The target was the bacterial NIF system FeS cluster assembly NifU C-terminal domain-containing protein.

Target sequence: MNNEIVQKIKDTIEKTRFILQQDGGDIEFVDYKDGIVYVKMQGACVGCSAMNVTLYDGIESILIAEVPEVIGVEPV

Starting nanobody, numbered sequentially along the chain: QLQLVESGGGLVQAGGSMRLSCAASRNIIDAVVGWHRQAPGKQRELVAKIDGDVPGYADSVKGRFTISRDNTKNTVYLQMNSLKVEDTAVYYCAAYFPRYRELYWGQGTQVTVSS

Modelled complex:
């Protein structure tokens, strides 16, 4: 079980949540497999194309930079 | 369409070195490229990645493995030094394109480290 890797992912997501919460959004960790972090987007701007692009570019970039075992992020 | 072909695997003595190559059929500059491995009876694990020119390593290989890329050849390399029996696995190259949310896998190359 990759508990150490998953904890690093969760900690990194937590550090970035305030950015999303400022715009009424949020993000939830769902799973990690083969280098991909699966997340669920929540909040008022779910489905807003501009917010989704900014969110994924921002959150994904941070996760890749902070967690060596992450190559990408996918919504569920 | 993207094809990834791994090469360079084989048999090596513990303490030895080996270099794997992952040749892509087209430009992969926008991809995050990872080397994954799967040992018998274990889940596949990412051991190294490269995003642009920035590498990342799992703790189990840090200091022993080096990932690099040559964009003129559309190829990513994994230099493996100080190999251990525990490094025995099938090694897979994967390319993830964040822009398109597409993940492509190679067929894998066997690395066997004998004591």

All structures and effects on binding were computational predictions, not measurements.

The first mutant, Y100S in the binder's CDR3, was neither favored nor disfavored by the calculation. Neither tyrosine nor serine made lasting contact with the target, suggesting that the ring was dispensable, although binder R101 lost its packing against target P75. The starting sequence remained the working design.

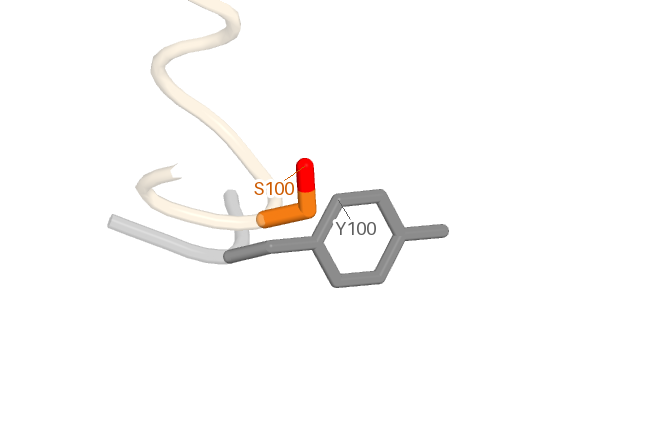
Y100S, with the old side chain in gray and the new in orange; target residues, blue in other close-ups, are too distant to be drawn. Throughout, dashed lines are the polar contacts of just the one model drawn; only those that persist from model to model count as bonds in the text.

D51G/Y96F/L103I was strongly disfavored, and no reliable binding mode was predicted. Binder Y96 had hydrogen-bonded to target E60, E74 and the V73 backbone. Phenylalanine lacks the hydroxyl for such bonds, a plausible cost that could not be separated from the other two changes.

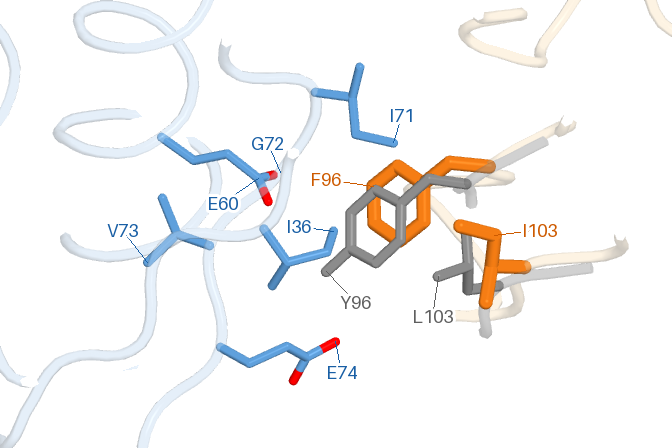
Y96F and L103I beside target I36, E60, I71, V73 and E74.

The calculation disfavored L103F. This CDR3 residue traded marginal contact with target I36 and I71 for marginal contact with D34. Binder R101 gained a salt bridge to target E74, but binder K49 and D51 both stopped packing against target I64, which may have outweighed the gain.

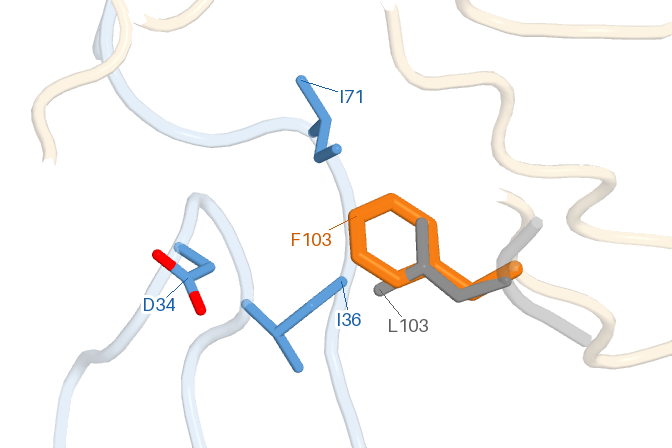
L103F with target D34, I36 and I71.

Y96R was favored and became the working design. Arginine kept the packing against target I36 and I71 and the hydrogen bond to the V73 backbone, while replacing the hydrogen bonds to E60 and E74 with salt bridges. A positive charge probably suited this acidic pair better than a neutral hydroxyl.

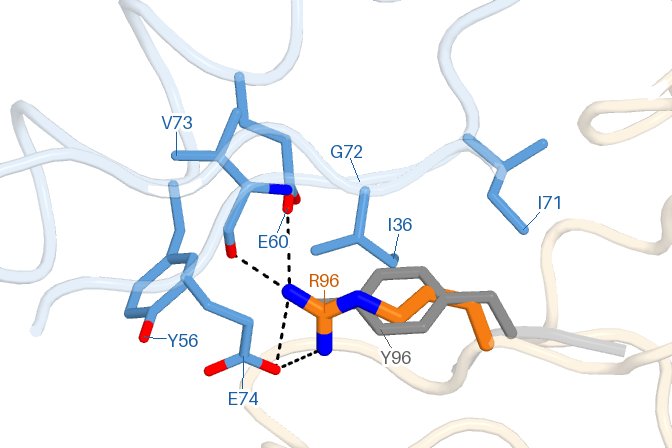
Y96R among target I36, E60, I71, V73 and E74.

R96V/R99M/L103F was heavily disfavored by the calculation and yielded no dependable complex. Valine was too short and lacked the charge to replace the new salt bridges, which offered one explanation. However, binder R99 had also rested against target Y56, and L103F had already been unfavorable alone.

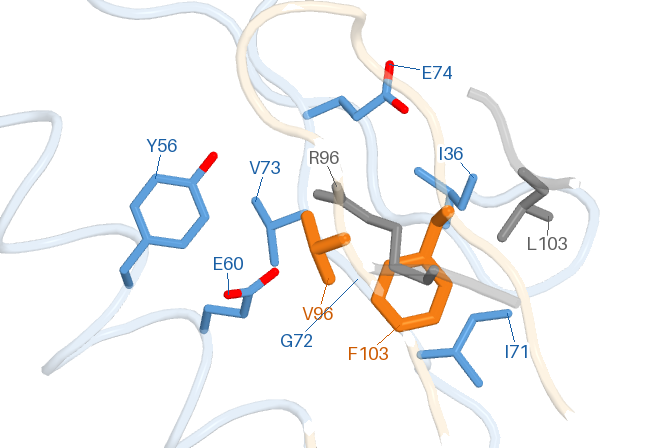
R96V and L103F near target I36, Y56, E60, I71 and E74.

For K49V/R99F/E102K, the result was strongly unfavorable, with no trustworthy placement of the binder. K49, in CDR2, had donated hydrogen bonds to the target backbone at I64, V67, P68 and V70, where a helix gives way to a loop. Valine cannot bond to these carbonyls, so an anchor was probably lost, though the two CDR3 changes may have contributed.

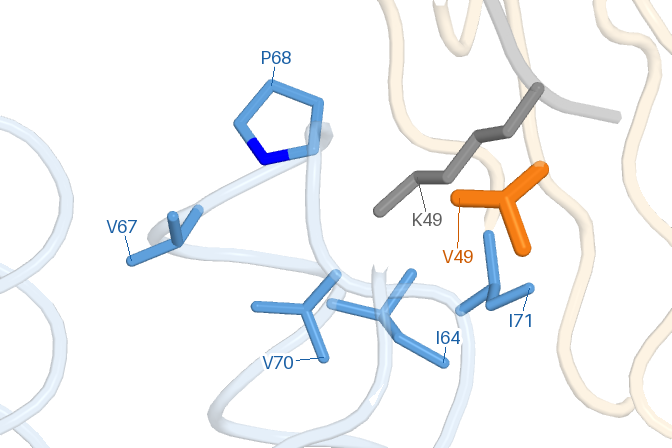
K49V facing target I64, V67, P68, V70 and I71.

The calculation favored D51S/Y57V/E102D, and all three changes were carried forward. In CDR2, S51 only grazed target I64, where aspartate had packed, and position 57 stayed at the fringe of target P68. In CDR3, D102 lost a faint contact with target E74, while R96 gained packing against target G72. Less negative charge beside hydrophobic I64 may have helped, but the contacts gave no clear explanation, and binder D59 now lay near the like-charged target E69.

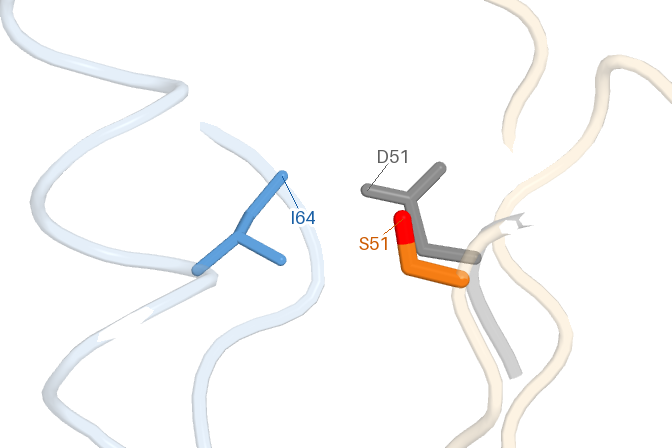
D51S next to target I64.

V32F/K49W/V57W was strongly disfavored, leaving the binding mode unresolved. Binder V32, in CDR1, and K49 had both lain against target I71. Large aromatic rings may have crowded this surface, and tryptophan was unlikely to reproduce the hydrogen bonds from lysine to the target backbone.

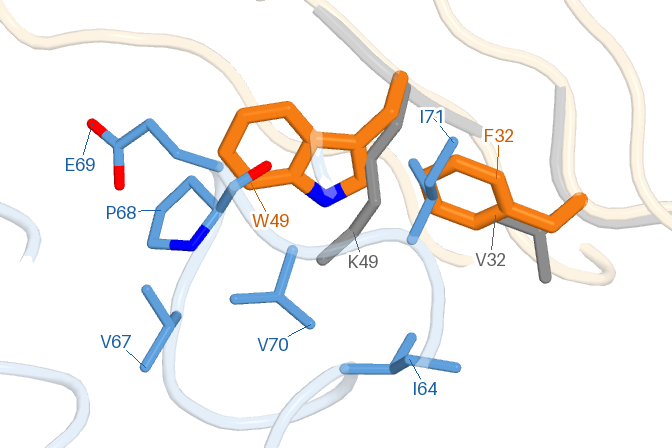
K49W and V32F, superimposed on the earlier design's pose, with target I64, V67, P68, V70 and I71.

G56A/V57Y/R96Y was disfavored by a wide margin. Binder A56 gained packing against target P68, and Y57 remained peripheral. Y96 kept the bond to the target V73 backbone but gave up the salt bridges to E60 and E74, a likely cost given the earlier result for Y96R. Binder L46 and A58 also lost their packing against target E69.

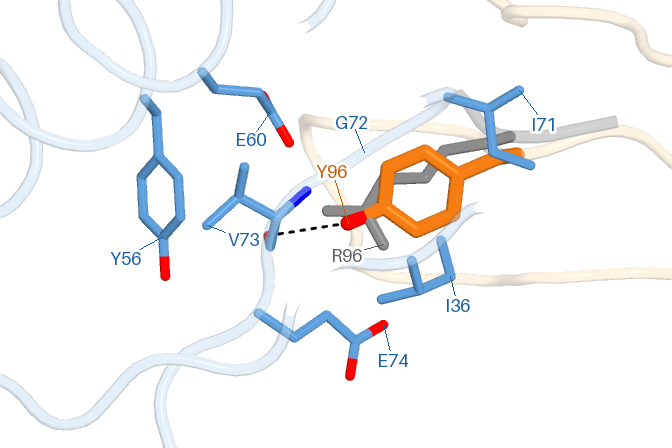
R96Y with target I36, E60, I71, G72, V73 and E74.

The calculation strongly disfavored S51M/G56M/Y100F. The two CDR2 methionines packed against target I64 and P68, respectively, while F100 stayed off the interface. Meanwhile, binder L46 and A58 lost their packing with target E69, as did binder K49 with target I64. The added bulk may have displaced more useful contacts than it supplied.

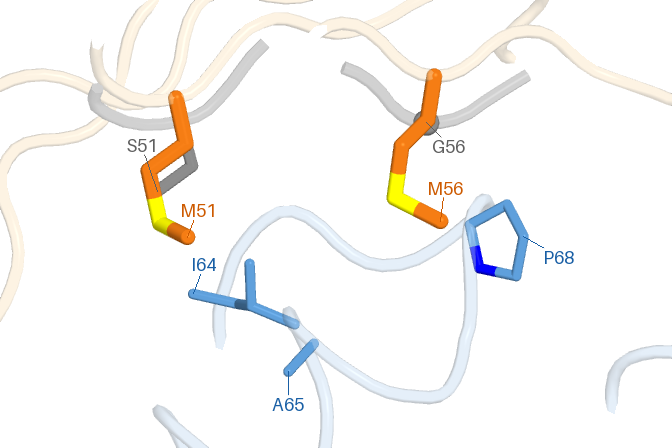
G56M and S51M beside target I64, A65 and P68.

R96L/P98G/Y100S was favored by the calculation and became the new working design. L96 packed against target I71, and neither G98 nor S100 made steady contact. Binder R101 took over the polar role of R96, gaining a salt bridge to target E60, a hydrogen bond to the V73 backbone and packing against Y56. Binder R99 lost its contacts with target Y56 and D57. Replacing proline with glycine may have allowed CDR3 to rearrange, although that change was not tested alone.

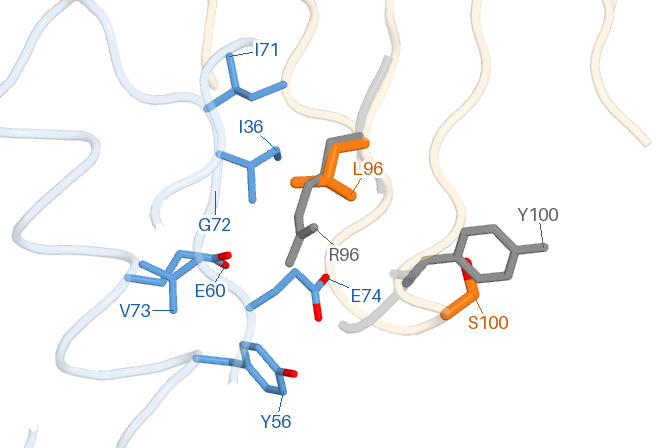
R96L and Y100S with target Y56, E60, I71, V73 and E74.

The next mutant, V33M/S51F/R99S, was disfavored. None of the new side chains engaged the target consistently, and position 51 lost its slight contact with target I64. Binder R44 gained packing against target D34, so the contacts did not readily account for the decline.

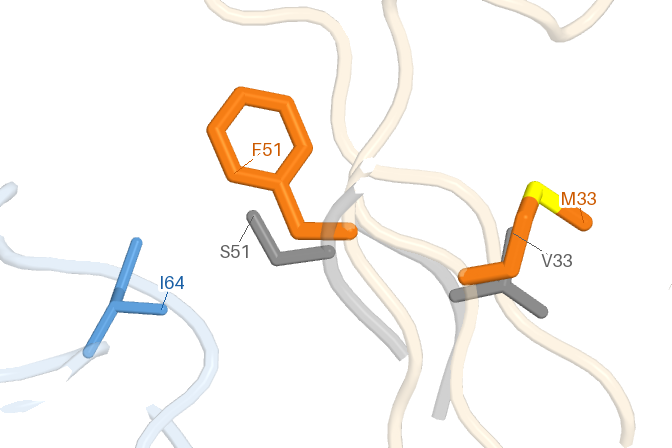
S51F and V33M with target I64.

L96F was disfavored by the calculation. The ring reached target I36 and G72 as well as I71, but binder L46 lost its own packing against I71. Broader coverage from position 96 apparently did not make up for disturbing this framework contact.

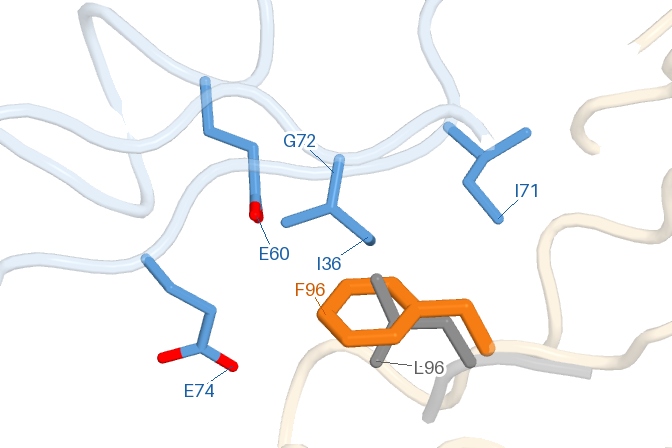
L96F among target I36, E60, I71, G72 and E74.

The calculation disfavored L96R. Arginine recovered its salt bridges to target E60 and E74 and its bond to the V73 backbone, and binder R99 returned to target Y56 and D57. In exchange, binder R101 lost its contacts with target Y56, E60 and V73. The arginines at 96 and 101 appeared to compete for one site, which R101 served better in the loop containing G98 and S100.

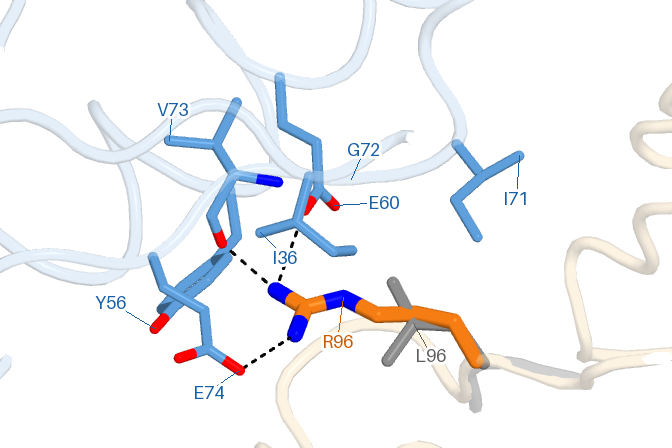
L96R near target Y56, E60, V73 and E74.

L96I/R101D/L103K was sharply disfavored, and no credible complex emerged. Aspartate put a negative charge where R101 had paired with target E60 and E74, making repulsion a likely cause. The other two changes, both near target I71, could also have played a part.

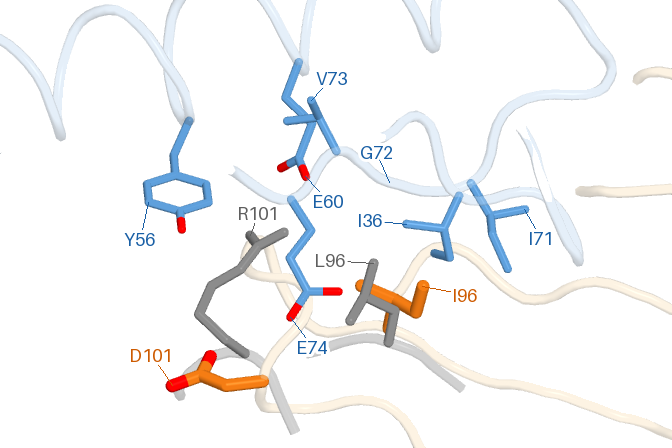
R101D and L96I with target Y56, E60, I71, V73 and E74.

S51G/L96F/R101A was strongly disfavored by the calculation. A101 touched target E74 but lost the salt bridges, the V73 backbone bond and the packing against Y56. F96 again spread across target I36, I71 and G72, G51 made no lasting contact, and binder D59 lost its bonds to target K8 and E69. Leaving the acidic pair without an arginine was probably costly, although L96F was also unfavorable alone.

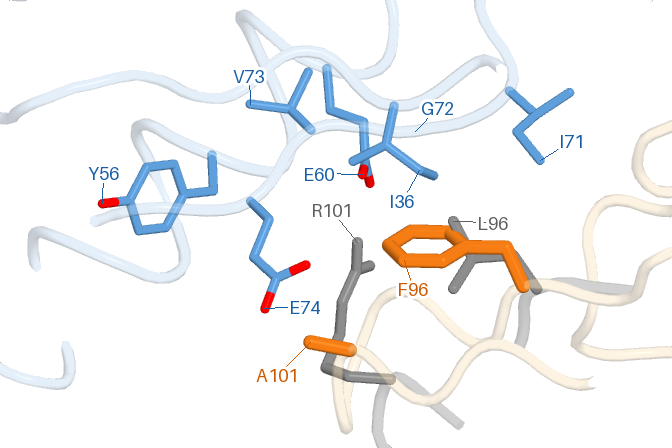
L96F and R101A beside target I36, Y56, E60, I71 and E74.

The best design overall carried D51S/Y57V/Y96L/P98G/Y100S/E102D. The calculation strongly favored it over the starting nanobody, and its interface was predicted with confidence.

Final sequence: QLQLVESGGGLVQAGGSMRLSCAASRNIIDAVVGWHRQAPGKQRELVAKISGDVPGVADSVKGRFTISRDNTKNTVYLQMNSLKVEDTAVYYCAALFGRSRDLYWGQGTQVTVSS

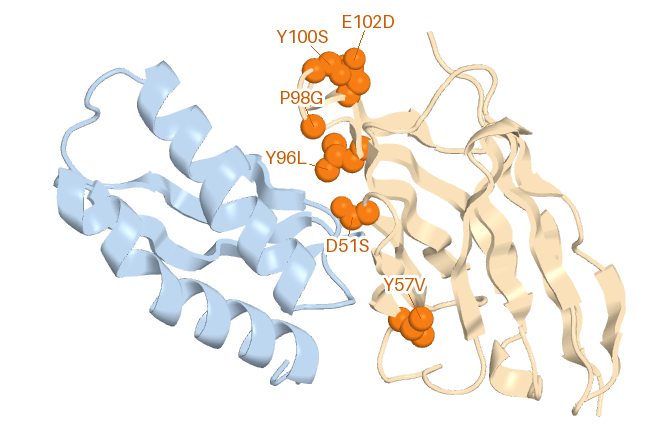
The final complex, with the target in pale blue, the binder in pale orange and side chains that differ from the start as orange spheres.

Overall, the predictions favored a binder that offered one well-placed arginine to target E60, E74 and the V73 backbone. The best arrangement supplied it from position 101, with leucine at 96 against target I71 and small residues at 98 and 100. A second apparent anchor was binder K49, whose amine bonded to the target backbone at I64, V67 and V70. Around these, the binder's aliphatic V32 and L46 covered target I71, framework H36, R44 and W105 engaged target D34, and binder A58 and D59 met target E69, with D59 also pairing with target K8.

The predictions went against mutants that replaced K49, left the acidic pair without an arginine, or added a competing one at 96 once R101 held the site. They also disfavored phenylalanine at 96 or 103 and combinations that placed bulky residues at 32, 51, 56 or 57, although the latter were never tested singly. Extra packing was generally not favored when it came at the expense of existing contacts.